Q: How does a small protein grip a surface where greasy side chains and exposed backbone lie among charged groups? The site is on a UTRA domain-containing protein from Enterococcus faecium, and the binder has 85 residues.

Target: LTPTSIVLERKIIPATEGMAKKLDIAQGDDVLYIQRKRMADNIPIMLENNYFSYERYSFLMEEELTDSLYEVLKVQGTLAINPGETALEIVTADDQIAKIMEVAVGTPFFFMDTLINDQNNIPIHVGNQYYLGEVYRFYL

Starting binder: SSIEDLSVETLKEYGLEFNEEEEKAVDEALKILKEAKKPGEAVKKIRELRKKYPNAFTPRIKKFVFQLVMQAFDSDFGHADYIVL

Structure prediction before any mutation:
Amino acid sequence: LTPTSIVLERKIIPATEGMAKKLDIAQGDDVLYIQRKRMADNIPIMLENNYFSYERYSFLMEEELTDSLYEVLKVQGTLAINPGETALEIVTADDQIAKIMEVAVGTPFFFMDTLINDQNNIPIHVGNQYYLGEVYRFYL
Amino acid sequence: SSIEDLSVETLKEYGLEFNEEEEKAVDEALKILKEAKKPGEAVKKIRELRKKYPNAFTPRIKKFVFQLVMQAFDSDFGHADYIVL
């Protein structure tokens, strides 16, 4: 059974201080926010939030992001080969996550914070992912 | 897939530095990822690779290989067998 991605949000927002620091841009600069939901057999299994410098990654506005983000980046000359710090924790679904992921409030998820830089160590995106706890297993 | 054109040689051209054991580990990891059909299959083999090259899988290399796994299977993540390093 083939997983698919649905783009839930794609919009420009102003960079918070934290985003700006991680993306190496100025606070208030345009950030491209992309939220995607990964489906398996019509079941939501993962929700990802990715934040990009709009100036550097505006081409993502024109892409159909229903498949691999990294392939789209590669075609445009961006290689996501320098990962930053990754944090992993357990969270439970609040009302919003429960609605999006079609689960009960309180459903456990793995929550991952990520920062990925390109081949020149320039930030591509920061973001987070919610992995449905009953579906995913992480080996460390 | 986004990793098909990656090799230890191309990664070094982009400035990534690997000692000898790390080179072997990354080279084998790339081969595993290019040949595997499912993420769970690849991760199982990579876990064995960590035993084969115990000095290569420092936090830096673990993080790098984890990113390669995510890229290799970006379109395929969606099953209970998903396993990440």

A: It must cover the nonpolar patches while giving buried polar groups partners to replace water. Every structure and outcome here is predicted, and none is measured.

Q: The first trial is Y82→L, on a binder strand where tyrosine rests against target Y136. How does it rank against the starting design in predicted binding?

A: They look equivalent. Leucine only grazes target Y139, so the ring's contact seems dispensable.

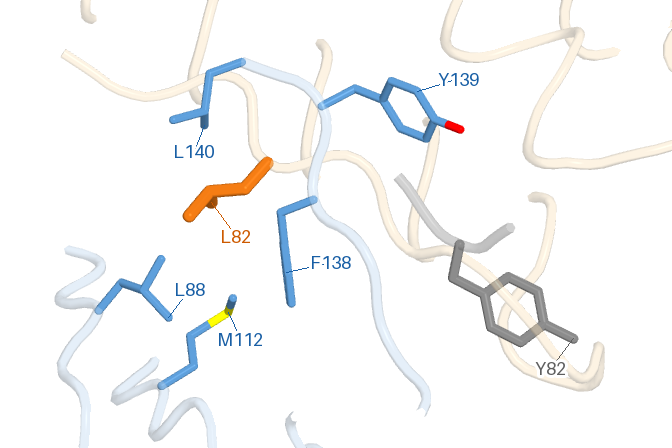
Y82→L near target F138 and Y139, with the old side chain gray, the new one orange and target residues blue, and the old binder laid onto the new pose. Throughout, dashed lines are the polar contacts of just the one model drawn; the text follows the consensus of the predictions, so the two can differ.

Q: Binder S2, in the opening loop, touches target Y70 and hydrogen-bonds to E71 through its backbone. Does S2→R improve or spoil predicted binding?

A: It tends to spoil it. Arginine reaches target S68 and E71 but leaves Y70, while binder L11 and K63 lose contact with target I81 and G84. The long side chain may displace the binder.

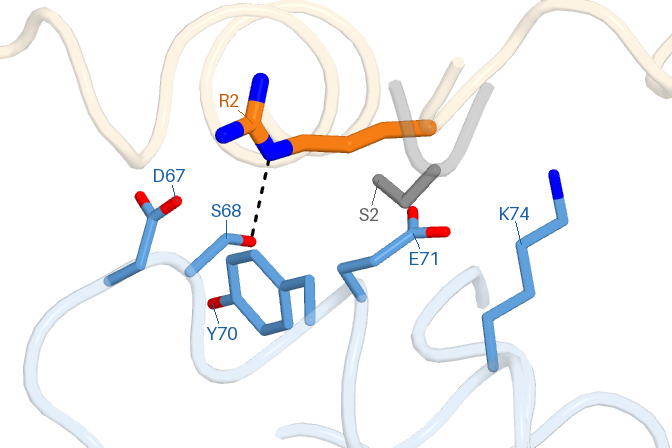
S2→R with target S68, Y70 and E71.

Q: The backbone of binder S1 hydrogen-bonds to target K74. Would you expect S1→I to loosen the hold?

A: Yes, the predicted hold is far weaker, and no reliable pose emerges. Isoleucine could make the same backbone bond, so its greasy bulk may be the problem.

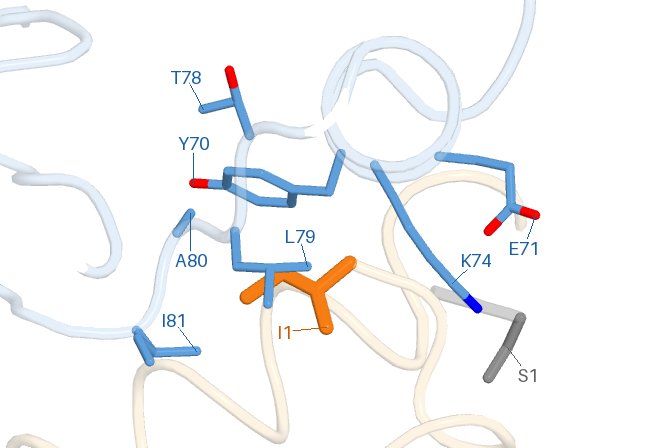
S1→I near target E71 and K74, with the variant laid onto the earlier pose.

Q: Does Y82→M, replacing the ring that touches target Y136, gain or lose predicted affinity?

A: Neither. Methionine lies against target F138 and pairs backbone to backbone with R137, apparently an even exchange.

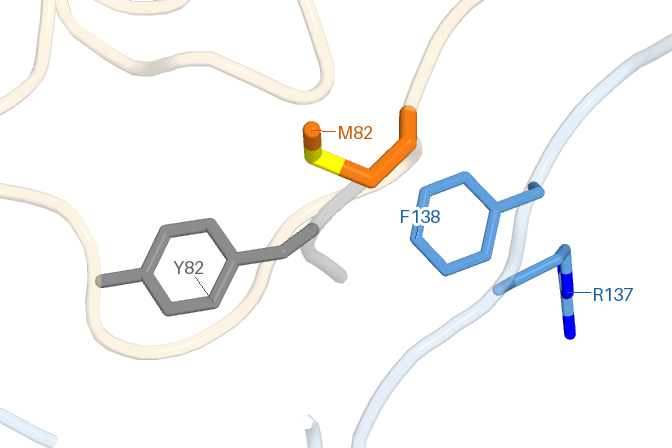
Y82→M with target R137 and F138, the old binder laid onto the new pose.

Q: F66, in the binder's fourth helix, leans on target M112. Is F66→Q worth synthesizing for tighter binding?

A: No, it is predicted to bind worse. Glutamine finds no lasting contact, probably because a polar amide is a poor partner for nonpolar methionine.

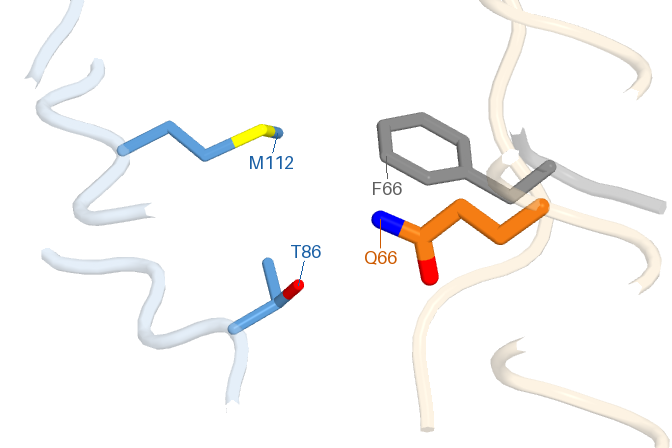
F66→Q with target T86 and M112.

Q: Would S2→N, changing the serine beside target Y70 and E71, be expected to outcompete the starting design?

A: No, it would plausibly lose. Asparagine keeps both neighbours and hydrogen-bonds to target S68, yet binder L11 and K63 lose the same contacts as with arginine. Reaching S68 may cost more than it returns.

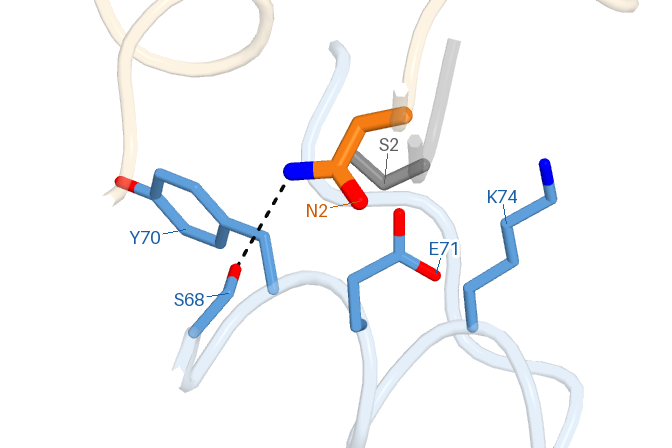
S2→N with target S68, Y70 and E71.

Q: How does S2→A, at that same spot by target Y70 and E71, rank in predicted binding?

A: It appears far stronger and becomes the current lead. Alanine nestles against both residues. Binder D74, already paired with target R38, gains a salt bridge to R36, though it also nears the like-charged E48. A small side chain with no polar group to satisfy may let the binder seat better.

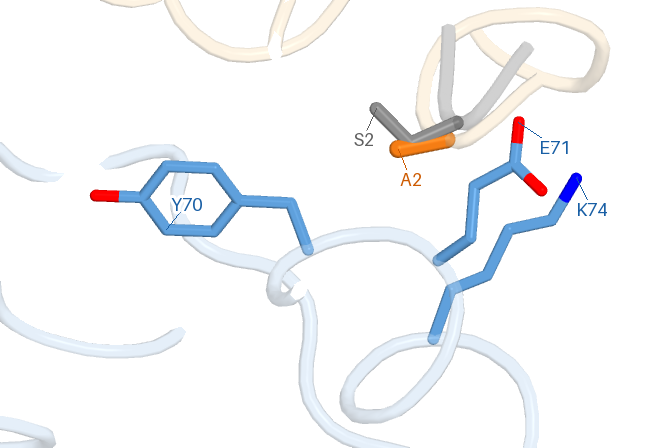
S2→A with target Y70, E71 and K74.

Q: With A2 carried forward, does S1→Y, at the serine whose backbone bonds to target K74, improve or spoil predicted binding?

A: It spoils it badly, leaving no trustworthy pose. Together with isoleucine, this suggests the chain's tip tolerates bulk poorly.

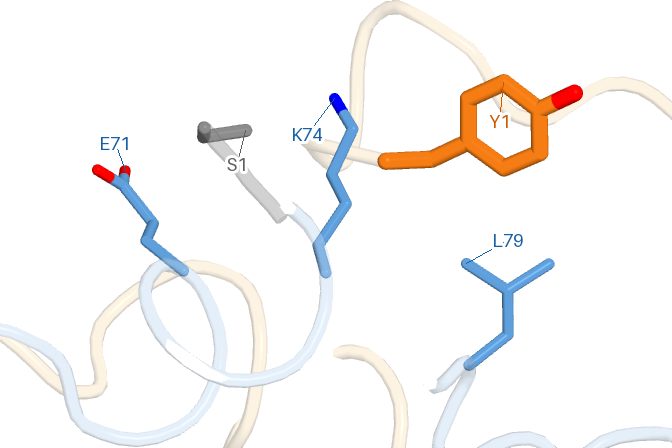
S1→Y near target E71 and K74, with the variant laid onto the earlier pose.

Q: Binder H79, in a loop, just brushes target V135. Would you expect H79→Y to loosen the hold?

A: No, the predicted hold is about the same, so histidine stays. Tyrosine touches target L1 and P3 and hydrogen-bonds to L1's backbone. Contacts with a chain end, which is often flexible, may be worth little.

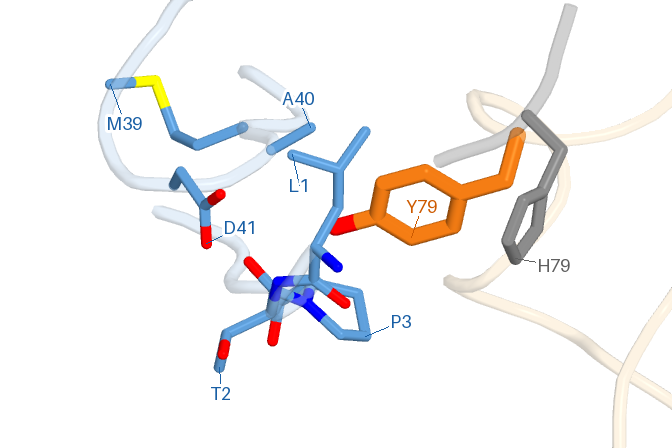
H79→Y with target L1 and P3.

Q: In the same loop, binder F77 lies against target R38 and M46. Does F77→N gain or lose predicted affinity?

A: It loses affinity. Asparagine shifts to target T4 and A40 and bonds to the backbone of M39. That probably cannot replace a broad ring covering arginine and methionine.

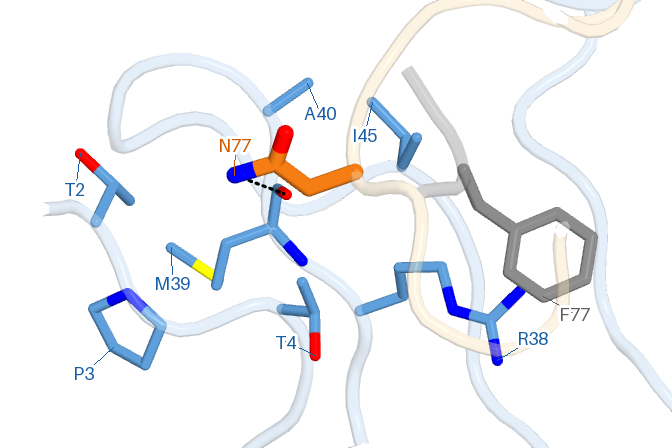
F77→N with target T4, R38, M39 and A40.

Q: The binder's last residue, L85, touches target M112 and pairs with the backbone of Y139. Is L85→V worth synthesizing?

A: No, predicted binding is worse. Valine keeps the backbone bond and meets target L140, but seems too short to reach M112.

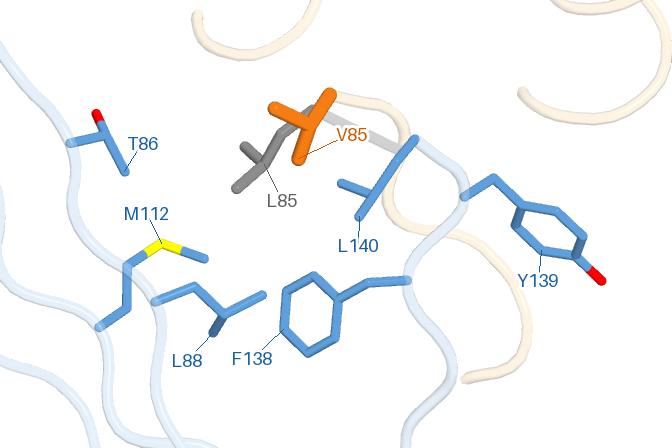
L85→V with target M112, Y139 and L140.

Q: L11, in the binder's first helix, sits against target I81. Would L11→K be expected to outcompete the current lead?

A: No, it would plausibly lose by a wide margin, and no dependable pose is found. Binder L6, Y14, L16 and F64 also surround I81, so lysine likely puts a charge into an oily cluster.

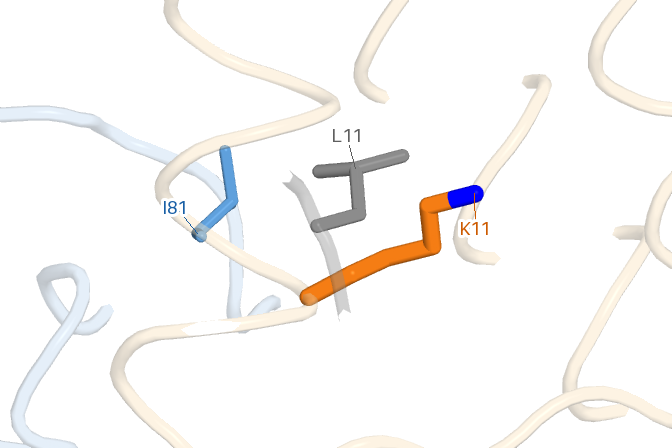
L11→K beside target I81, with the variant laid onto the earlier pose.

Q: How does F77→W, changing the ring on target R38 and M46, rank against the current lead in predicted binding?

A: They look equivalent, and phenylalanine stays. Tryptophan only skims target P3, R38, M39, I45 and Y136. Given the result with asparagine, aromatic bulk may matter more here than exact contacts.

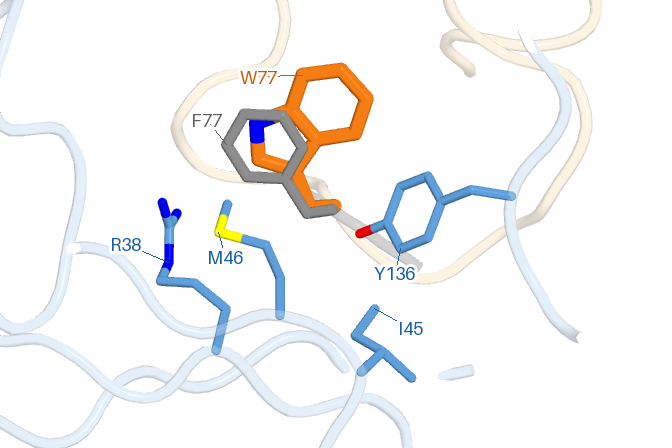
F77→W with target R38, I45, M46 and Y136.

Q: K63, in the binder's fourth helix, touches target P83 and G84 and bonds to G84's backbone. Does K63→L improve or spoil predicted binding?

A: It seems to do neither, so lysine stays. Leucine rests on target P83 and T86, and binder R50 gains a hydrogen bond to the backbone of target Y139. These may offset the lost bond.

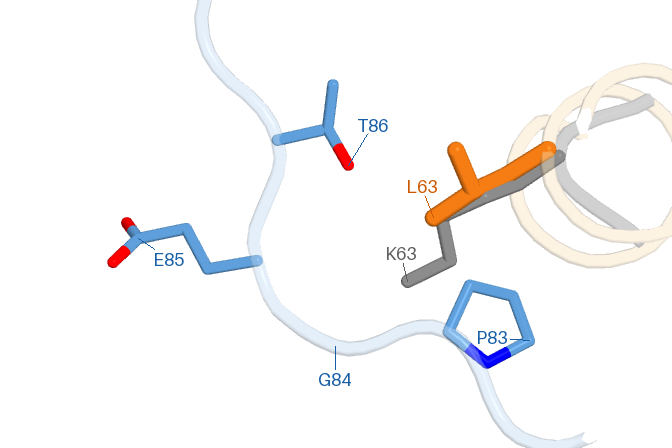
K63→L with target P83, G84 and T86.

Q: Binder D81, in a loop, makes only glancing contact with target R137. Would you expect D81→H to loosen the hold?

A: Yes, the predicted hold loosens. Histidine pairs with R137's backbone, binder Y82 moves from target Y136 to R137 and Y139, and binder I83 meets target Y131. These contacts don't explain the loss, though removing a negative charge near arginine might.

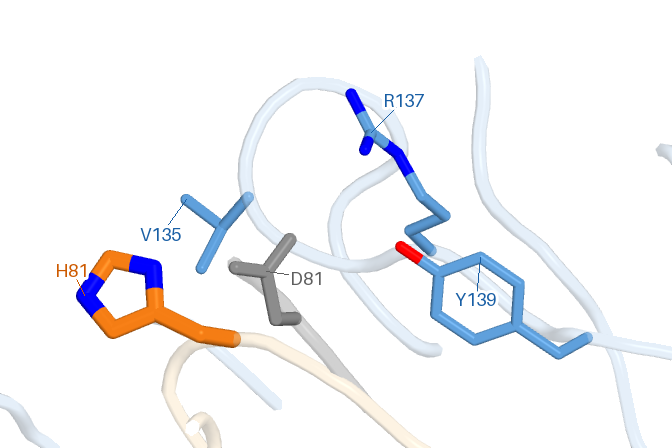
D81→H with target V135, R137 and Y139.

Q: Q67, in the binder's fourth helix, touches target P83 and I116 and bonds to A80's backbone. Does Q67→S gain or lose predicted affinity?

A: It loses affinity. Serine retains only P83, and binder K63 loses its bond to target G84. Binder A80 and I83 pick up target V135 and Y131, but this apparently cannot make up for glutamine's reach.

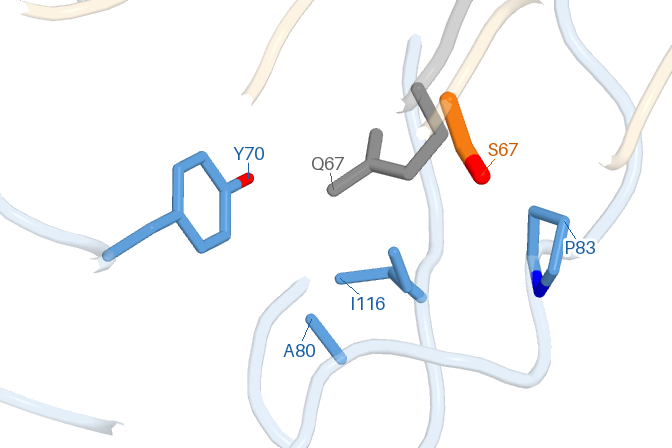
Q67→S with target A80, P83 and I116.

Q: In the current lead, binder Y82 touches target Y136 and pairs with R137's backbone. Is Y82→E worth synthesizing?

A: Likely so: it is predicted to bind better and becomes the current lead. Glutamate lies against target Y139. Binder H79 engages target L1 and P3, and binder D81 meets target V135, while binder Q67 loses its bond to target A80. Since leucine and methionine changed little in the starting design, negative charge near target R137 may help, but no salt bridge appears and the cause is uncertain.

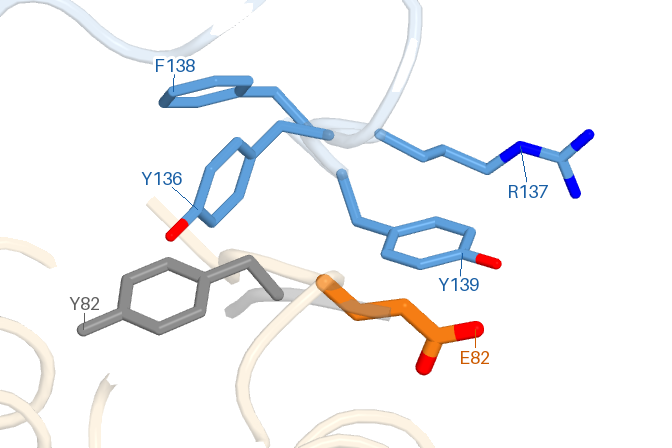
Y82→E with target Y136, R137, F138 and Y139.

Q: Which design is best overall?

A: The one carrying S2→A + Y82→E, which has a confidently modelled interface and is predicted to bind far better than the start.

Final binder: SAIEDLSVETLKEYGLEFNEEEEKAVDEALKILKEAKKPGEAVKKIRELRKKYPNAFTPRIKKFVFQLVMQAFDSDFGHADEIVL

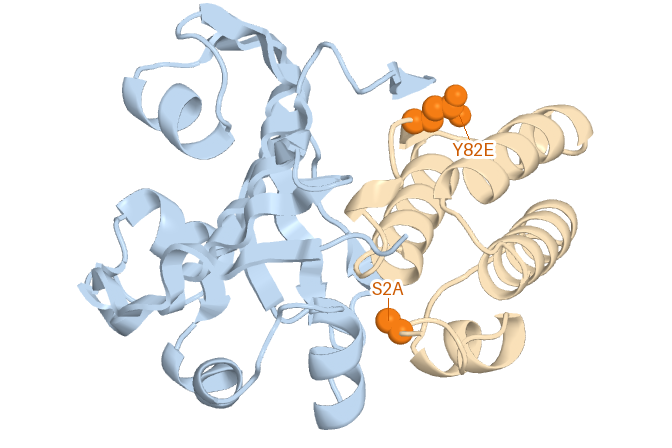
The final complex, with the target pale blue, the binder pale orange and the side chains that differ from the start as orange spheres.

Q: What does this target want from a binder?

A: The predictions favor nonpolar cover for two patches: binder L11 and its neighbours around target I81, and binder F66 and L85 on target M112. They also favor an aromatic ring at binder position 77 and glutamine's length at 67, which reaches target I116.

Polar contacts complete the modelled interface. Binder D5 pairs with target K74, binder D74 with target R36 and R38, and the binder's tail forms backbone bonds with target R137 and Y139. In that tail, aspartate at 81 and glutamate at 82 are favored, while positions 63 and 79 tolerated the changes tried.

At the binder's other end, the predictions favor small residues, with serine first and alanine second. They argue against bulk there, against charge beside target I81, against shorter or polar side chains facing target M112, and against giving up nonpolar packing for an extra hydrogen bond.